The starting design was a nanobody set against a largely helical patch of its target, a bacterial protein with a carboxymuconolactone decarboxylase-like domain.

Target: MEFTIHTLETAPNASKESLAHAKETFGFIPNLEGIFAEAPALLKGSMTLWDLFETTSFTAIEQQIIYLTANYENSCNYCMAAHSGLAKMIGMSDEDVEALRNGTPMSDKKLQALRHFTQQMVRQRGWVEDNDIEAFMAAGYVKQQVLEVILGIAIKVMHNYTNHVAKTPLDKQFSKNIWSKPDVT

Starting nanobody: QVQLQESGGGSVQAGGSLKLSCAASGRLSDNLTLGWFRQAPGQDREFVATILDSGYATYADSVKGRFTISRDNAKNTGYLQMNSLKPEDTAVYYCAASKRIFARRTSDFAYWGQGTQVTVSS

Folding the sequences together gives this model.
């Protein structure tokens, strides 16, 4: 099944405002958002949640750790490539980007705890144990951030699942960061 | 609460240069985005440039290659180097700050300076 990658000209009228917002936010319309435009509620929901997640108590680096961890766990090549680029833009070190791409430990213990908690949330579909929450908080996070991780995961469910269904082609803007999940077994 | 104060405005002949400074009075989180906007008489404020905490910079097409945004995080200060100035660059220049990494519209910025006048005569 092939999905249309919409432009502002081809998009349903109900998607045009949200698609223009995406263009302003990212500087172009990524292929993912072009596909989202077929479903105006999905596009608007995704852009709304993206904007809200940016305002959470997490730093920009922590926000990208949550996104990259979800992308890795859900095996989304498209989103991993896109977010590798964004993480570099915001100042994440090359070592940390590569650790997230390869599934190897991060050196900063607090950031590794965030990554691990996010991983458990995705793998267990929210069924984390009290010990997981306690370890996350002991690393320096608070109850508000336990819930804010869920927002980041929800955004990536929308993105990763759409890319799996639509087989979204990678934008030229992301081609330097092409990714496939490594075989660690 | 962050307070922003611009300095370095003034009058200059076309082809000249000016460097604007933006001093912040408080320290915000490390992910503060700084931006410059300008407003010519009778016009809306227009985007000029932004710079992320990491140093990643974005420019309006009208100033690309002529203006350079920079920041010194240790001094809580941002800068706008303006070269090859044209009369159409005449405006009040505003420093702005946002917690958003994708900040480009005036509505994305929560903190604003009072502005500094730049006048470029032909």
């Amino acid at each position: 099944m092939e999905f249309t990658i919409h432009t502002l000209e081809t998009a349903p009228n109900a998607s045009k405002e949200s698609l223009a917002h995406a263009k302003e936010t990212f500087g172009f319309i990524p292929n993912l958002e072009g596909i989202f435009a077929e479903a105006p509620a999905l596009l608007k929901g995704s852009m709304t949640l993206w904007d809200l997640f940016e305002t959470t108590s997490f730093t920009a680096i922590e926000q990208q750790i949550i996104y990259l961890t979800a992308n890795y766990e859900n095996s989304c090549n498209y989103c991993m490539a896109a977010h590798s680029g964004l993480a570099k833009m915001i100042g994440m070190s090359d070592e940390d980007v590569e650790a997230l791409r390869n599934g190897t430990p991060m050196s900063d213990k607090k950031l590794q705890a965030l990554r691990h908690f996010t991983q458990q949330m995705v793998r267990q579909r929210g069924w984390v144990e009290d010990n997981d929450i306690e370890a996350f908080m002991a690393a320096g996070y608070v109850k508000q951030q336990v819930l804010e991780v869920i927002l980041g995961i929800a955004i990536k469910v929308m993105h990763n699942y759409t890319n799996h269904v639509a087989k979204t082609p990678l934008d030229k803007q992301f081609s330097k960061n092409i990714w496939s999940k490594p075989d660690v077994t | 609460q962050v307070q922003l104060q611009e300095s370095g405005g003034g009058s200059v002949q076309a082809g000249g240069s000016l460097k604007l400074s933006c001093a912040a009075s408080g320290r915000l989180s490390d992910n503060l985005t700084l931006g410059w906007f300008r407003q010519a008489p009778g016009q809306d404020r227009e985007f000029v440039a932004t710079i992320l905490d990491s140093g990643y910079a974005t420019y309006a097409d009208s100033v690309k290659g002529r203006f350079t945004i920079s920041r010194d995080n240790a001094k809580n200060t941002g800068y706008l180097q303006m070269n090859s100035l044209k009369p159409e660059d005449t405006a009040v220049y505003y420093c702005a700050a946002s917690k958003r990494i994708f900040a480009r519209r005036t509505s994305d910025f929560a903190y604003w300076g009072q502005g500094t006048q730049v006048t470029v005569s032909s």

Residues are numbered sequentially along each chain, without an antibody numbering scheme. All structures and outcomes here came from structure prediction, and real binding may differ.

In CDR3, R100 formed a salt bridge with target D51 and lay against E54, while R105 paired with target E24. Between these arginines, I101 and F102 hydrogen-bonded through their backbones to target E54. I101 rested on target L86 and I90, and F102 sat among target T25, F26, W50 and L86. In CDR2, L52 and S54 touched target I90, S54 hydrogen-bonded to the backbone of target M89, and Y56 leaned on that methionine. N31 of CDR1 met target T59. This design was the first template, the best so far, on which mutations were made and against which they were judged.

In step 1, S54->R/R105->L was predicted to bind worse. The variant had no reliable pose, so only the old contacts could be read. A long, charged side chain replaced the small serine beside target M89 and I90, and leucine could not keep the salt bridge to target E24. Either mutation might have been responsible, and neither was kept.

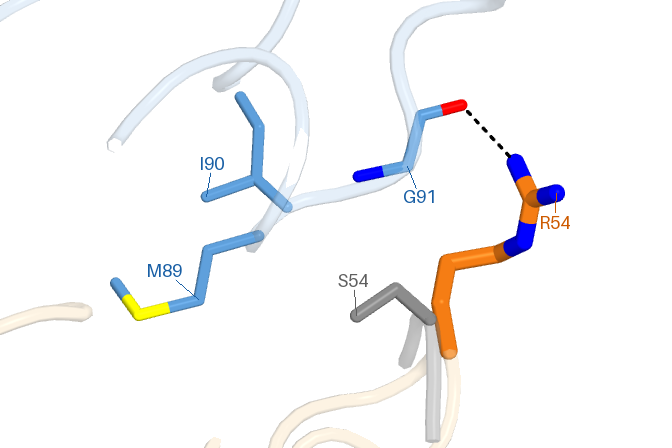
S54->R near target M89, I90 and G91, with the old side chain in gray, the new one in orange and target residues in blue. Only one of the repeated predictions is pictured each time, with dashes for its possible hydrogen bonds; some don't hold up in repeat predictions, and the text doesn't count them.

Step 2, L52->I/S54->G, was predicted to destabilize the complex. Both original residues had touched target I90, and the model could not place the variant with confidence. Isoleucine branches closer to the backbone than leucine, while glycine has no hydroxyl and makes a loop more flexible, so the pair may have loosened CDR2.

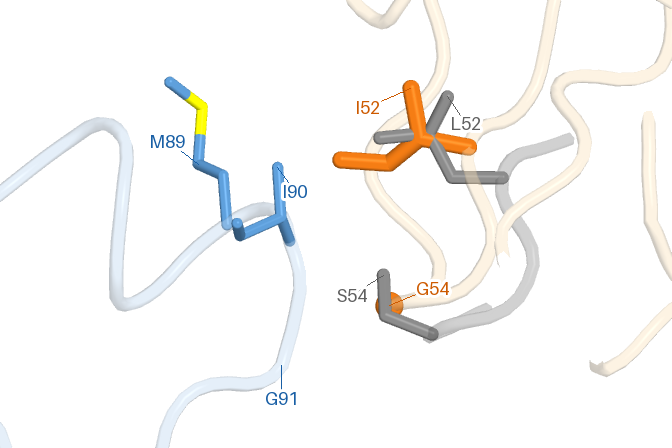
L52->I/S54->G beside target M89, I90 and G91.

The CDR1 mutations of step 3, N31->L/L32->S, were predicted to be advantageous. L31 gave up the asparagine's contact with target T59, and S32 only grazed target A60, where the leucine had made no consistent contact. More happened in CDR3. K99 gained a hydrogen bond to the backbone of target F58, and F102 settled against target E54. R105 lost its salt bridge to target E24, though it still touched that residue, and now paired with target D51 while contacting and hydrogen-bonding to H21. The benefit may therefore have come indirectly, from a shift in how the nanobody sat. This variant became the template.

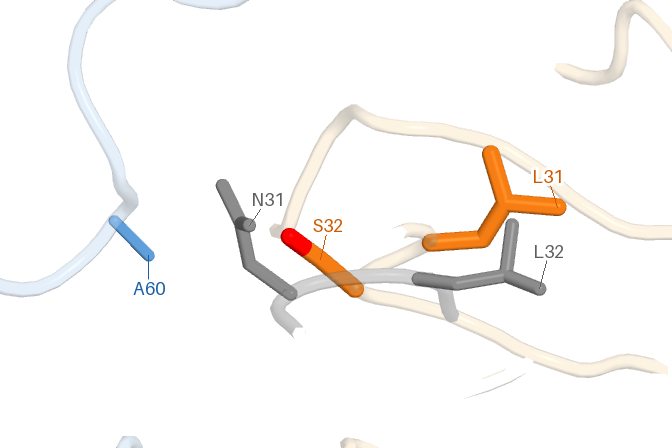
N31->L/L32->S near target A60, with the old binder superimposed on the new pose.

With I101->R alone, step 4 was predicted to bind worse. The isoleucine had rested on target L86 and I90, its backbone bonded to target E54, and the arginine variant found no dependable pose. Despite the acid nearby, a long charged side chain probably suited this nonpolar spot poorly.

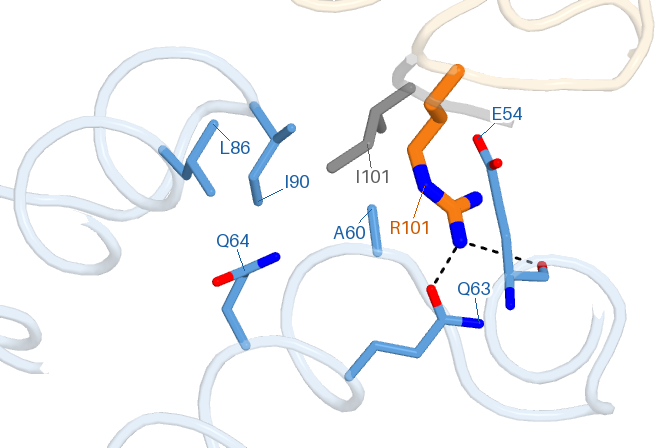
I101->R among target E54, A60, Q63, Q64, L86 and I90.

Step 5 introduced Y56->H/R105->N and was predicted to be severely damaging. No clear binding mode emerged. Histidine offered a smaller, more polar ring to target M89, and asparagine had neither the reach nor the charge with which R105 had engaged target H21, E24 and D51.

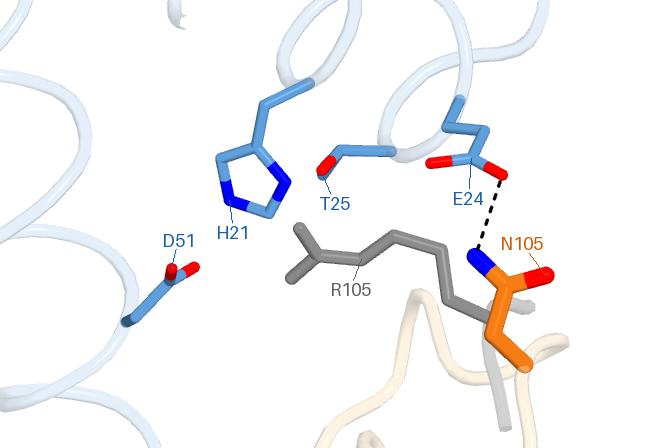
R105->N with target H21, E24, T25 and D51.

For S54->F/Y56->F in step 6, the prediction was much worse binding. Both positions had faced target M89, and their new contacts could not be established. Y56->F removed only a hydroxyl, whereas S54->F put a bulky ring where serine had approached the target backbone. The latter seemed the likelier cause, though the pair could not separate them.

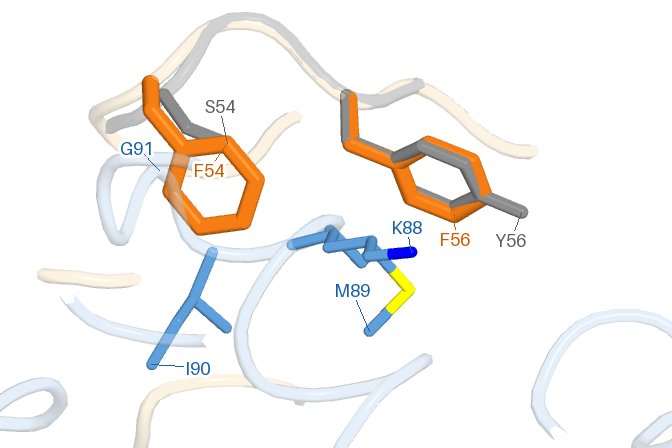
S54->F/Y56->F overlaid on the template's pose, near target K88, M89, I90 and G91.

Step 7, S54->N/R105->Y, was predicted to destabilize the complex strongly, and its pose was uncertain. Both new residues can form hydrogen bonds, but asparagine needs more room than the serine did beside target M89, and neutral tyrosine cannot make a salt bridge with target D51. Polarity alone did not appear to be enough.

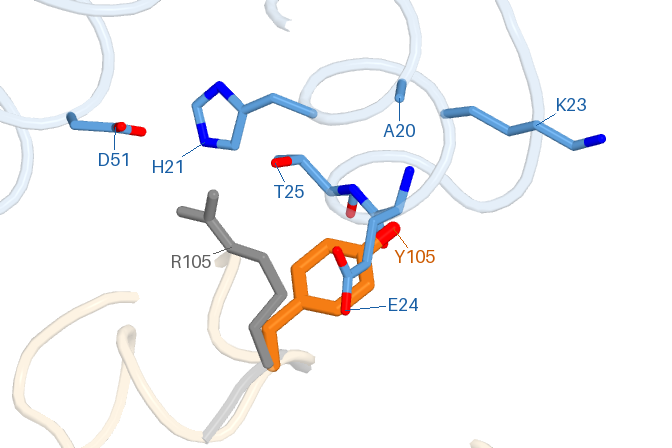
R105->Y overlaid on the template's pose, with target A20, H21, K23, E24, T25 and D51.

The neighboring mutations R100->H/I101->G of step 8 were predicted to bind far worse. R100 had paired with target D51, and I101 had covered target L86 and I90. The variant, which could not be placed reliably, gave up a full positive charge and an entire hydrophobic side chain at once, so the cost of each was unknown.

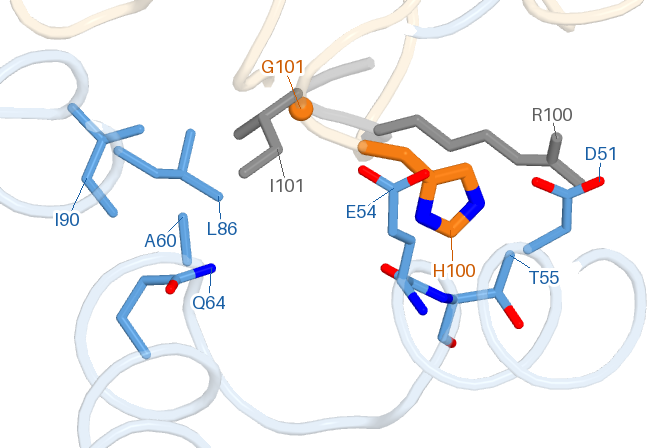
R100->H/I101->G overlaid on the template's pose, with target D51, E54, T55, A60, Q64, L86 and I90.

Step 9 made the single mutation R105->A, which was predicted to be damaging. A methyl group could not replace the arginine's hydrogen bond to target H21 or its salt bridge to D51, and no well-defined pose remained. This was direct evidence that the arginine mattered in this template.

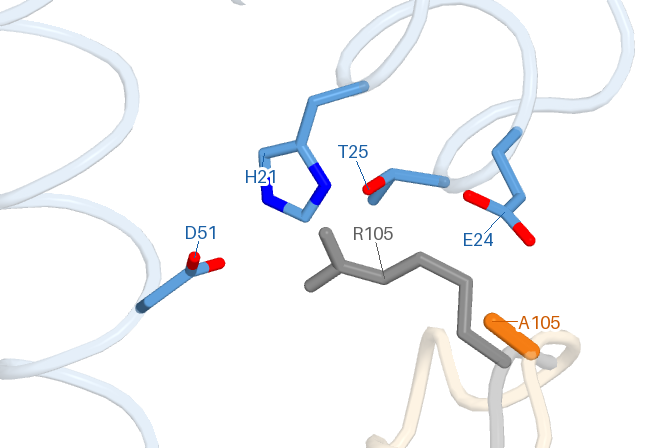
R105->A facing target H21, E24, T25 and D51.

F102->Y, in step 10, was predicted to bind much worse. The phenylalanine had been surrounded by target T25, F26, W50, E54 and L86. One added hydroxyl left the model without a trustworthy pose, which suggested a snug, mostly nonpolar pocket with no room or hydrogen-bond partner at the tip of the ring.

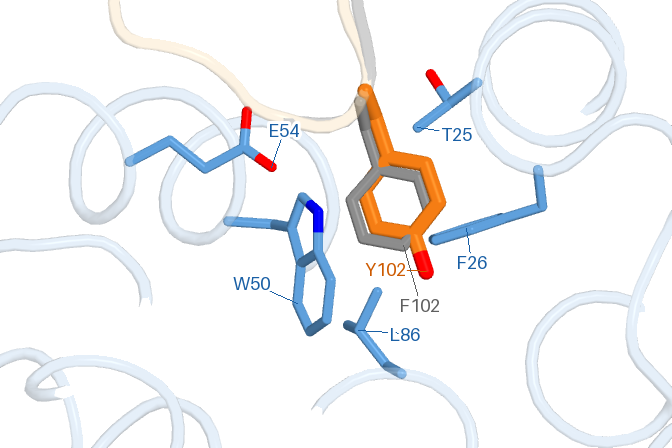
F102->Y among target T25, F26, W50, E54 and L86.

In step 11, R105->L by itself was predicted to destabilize the complex. The pose was again unresolved. Leucine supplied more bulk than alanine, yet also fell short of arginine, implying that the polar, charged end mattered for meeting target H21, E24 and D51.

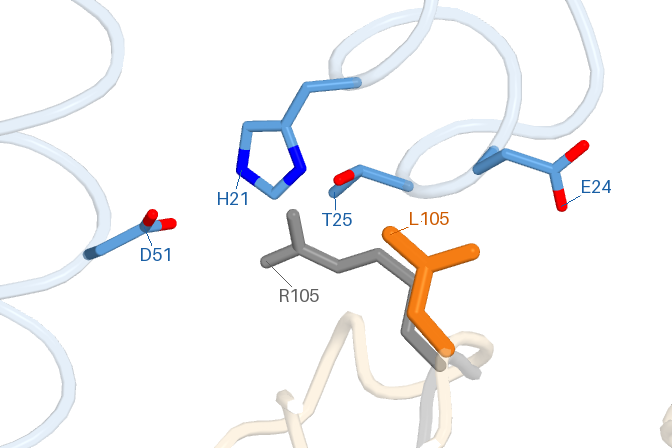
R105->L beside target H21, E24, T25 and D51.

Step 12 combined S54->T/R105->D and was predicted to be highly damaging. Threonine added a methyl group beside target M89 and I90, while aspartate reversed the charge at a position facing target E24 and D51. Repulsion was plausible, but with no credible pose and two mutations, it remained a guess.

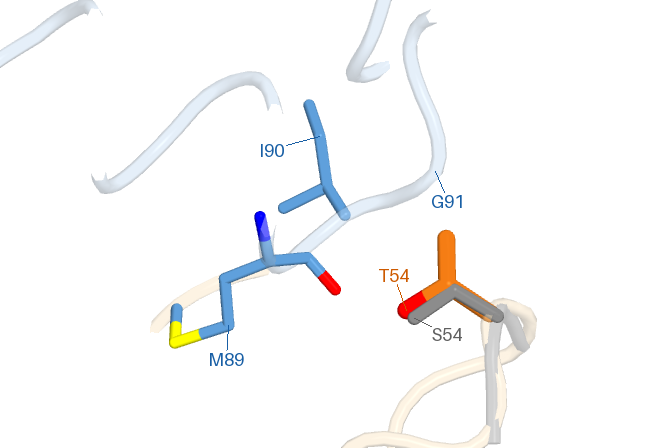
S54->T overlaid on the template's pose, beside target M89, I90 and G91.

D53->P/R100->H, in step 13, was predicted to stabilize the complex. The aspartate had made no lasting contact, whereas P53 lay against target I90 and may also have stiffened CDR2. H100 stayed against target D51 and E54, trading the salt bridge to D51 for a hydrogen bond to E54. L52 and S54 left target I90 and now rested on M89, and F102 lost touch with target W50. Neither mutation could take sole credit, but histidine was evidently acceptable here, pointing to I101->G as the likelier problem in step 8. Both were carried into the new template.

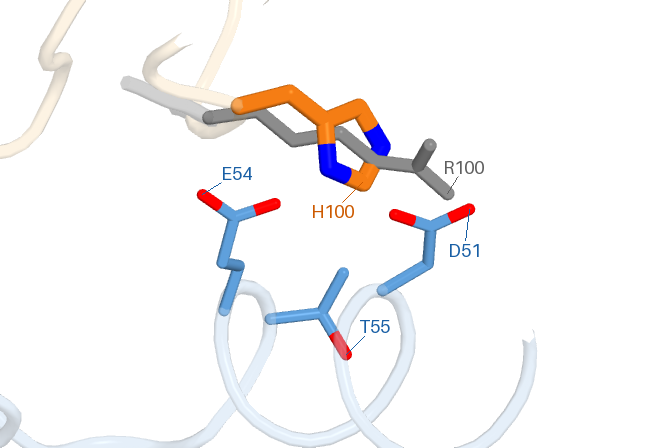
R100->H with target D51, E54 and T55.

Step 14, L52->M/Y56->I, was predicted to be tolerated, with binding about unchanged. M52 and I56 lay against target M89 just as leucine and tyrosine had, and F102 also reached it. The flexible methionine seemed to accept different hydrophobic partners, with no need for a ring at binder position 56. The template stayed as it was.

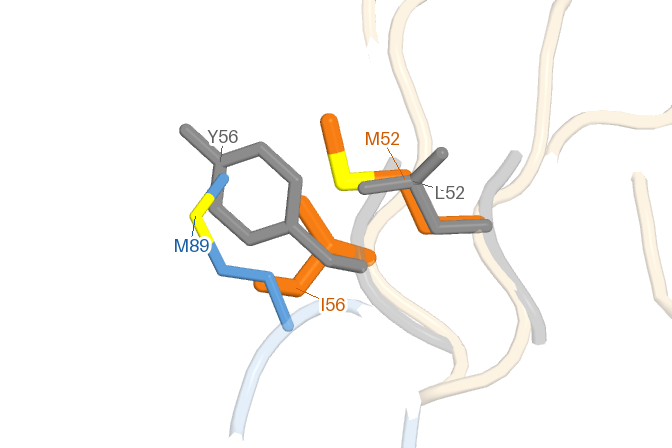
L52->M/Y56->I around target M89.

Far worse binding was predicted for Y56->N/I101->F in step 15. The template had Y56 on target M89 and I101 on target I90, while the variant had no settled pose. Asparagine may have been too polar for the methionine, or phenylalanine too large for the isoleucine's place, or both.

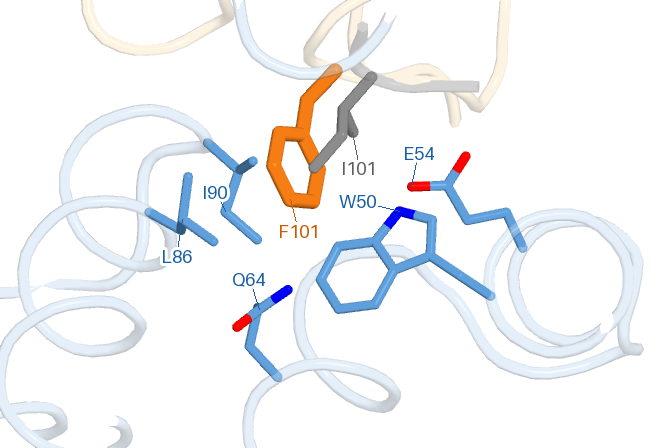
I101->F among target W50, E54, Q64, L86 and I90.

Step 16 made S54->T alone, and it was predicted to destabilize the complex greatly. T54 kept the hydrogen bond to the backbone of target M89, still touched that residue and also reached target I90. F102 gained contact with target M89, while P53 lost its contact with I90. The added methyl may have displaced the proline, but these modest changes did not account for so large an effect.

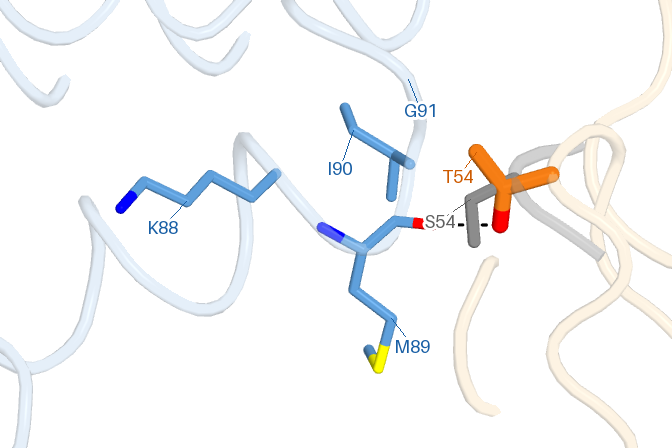
S54->T next to target K88, M89, I90 and G91.

With S32->L, step 17 was predicted to bind better. Serine had only brushed target A60, whereas leucine lay against both A60 and I90, plausibly extending the hydrophobic contact already made by P53 and I101. This restored the starting residue, which had lacked consistent contacts in the original pose, and hinted that L32->S had not been the helpful half of step 3. The variant became the template.

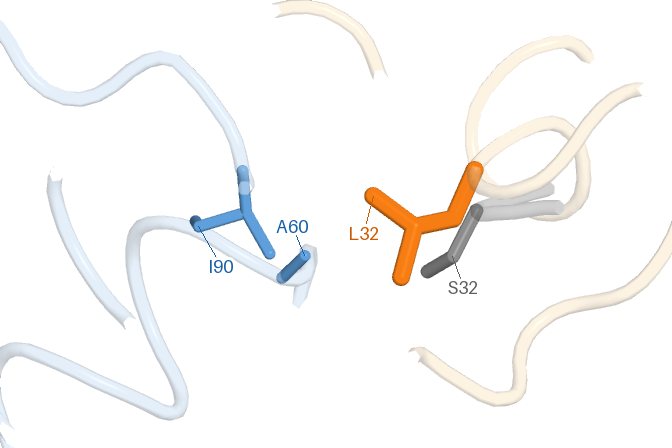
S32->L with target A60 and I90.

In step 18, S29->Y/P53->S was predicted to be damaging. Position 29 made no regular contact with either side chain, and S53 lost the proline's contact with target I90. L32 also came away from I90, and S54 lost its backbone-to-backbone hydrogen bond and its packing with target M89. New contacts of S54, I101 and F102 with target I90, L86 and M89, respectively, apparently did not compensate. The pattern suggested that proline helped hold CDR2 in place, although an effect of Y29 could not be excluded.

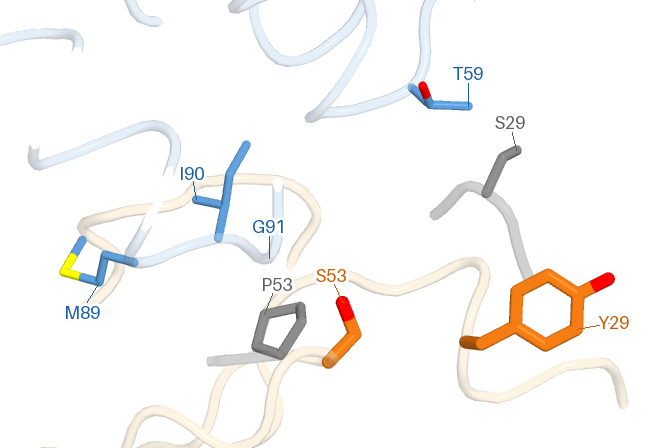
S29->Y/P53->S near target T59, M89, I90 and G91.

The best design overall was the template from step 17, which differed from the start by N31->L/D53->P/R100->H. It was predicted to bind far better than the starting nanobody, with moderate confidence in the modelled interface.

Final nanobody: QVQLQESGGGSVQAGGSLKLSCAASGRLSDLLTLGWFRQAPGQDREFVATILPSGYATYADSVKGRFTISRDNAKNTGYLQMNSLKPEDTAVYYCAASKHIFARRTSDFAYWGQGTQVTVSS

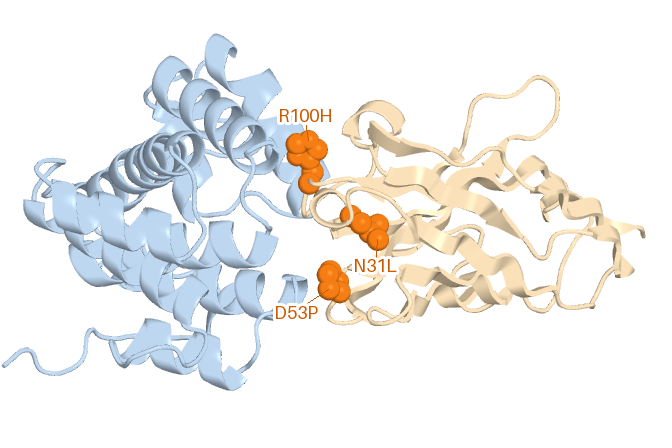
The whole final complex, with the target in pale blue, the binder in pale orange and side chains that differ from the start as orange spheres.

Taken together, the predictions favored hydrophobic contact around target M89 and I90, flanked by polar contacts from CDR3. Binder L32, P53 and I101 gathered on target I90, with L32 also on A60. L52 and Y56 covered target M89, and methionine and isoleucine served about as well there. F102 lay against target T25, F26 and L86. On the polar side, H100 and the backbone of I101 hydrogen-bonded to target E54, and K99 to the backbone of target T55 and T56. R105 was not among the final design's main contacts, but every variant replacing it in earlier templates fared worse, which favored keeping a long, basic residue there.

The predictions argued against a hydroxyl on the ring at binder position 102, a charge at 101, and probably large changes in size at 101. They also favored leaving serine at 54, close to the backbone of target M89, where even threonine was costly. Variants with more polar residues at 56 did poorly, though always alongside another mutation. The modelled gains came with N31->L in place and with compact nonpolar side chains at 32 and 53 beside target I90, while S54, I101 and F102 were left intact.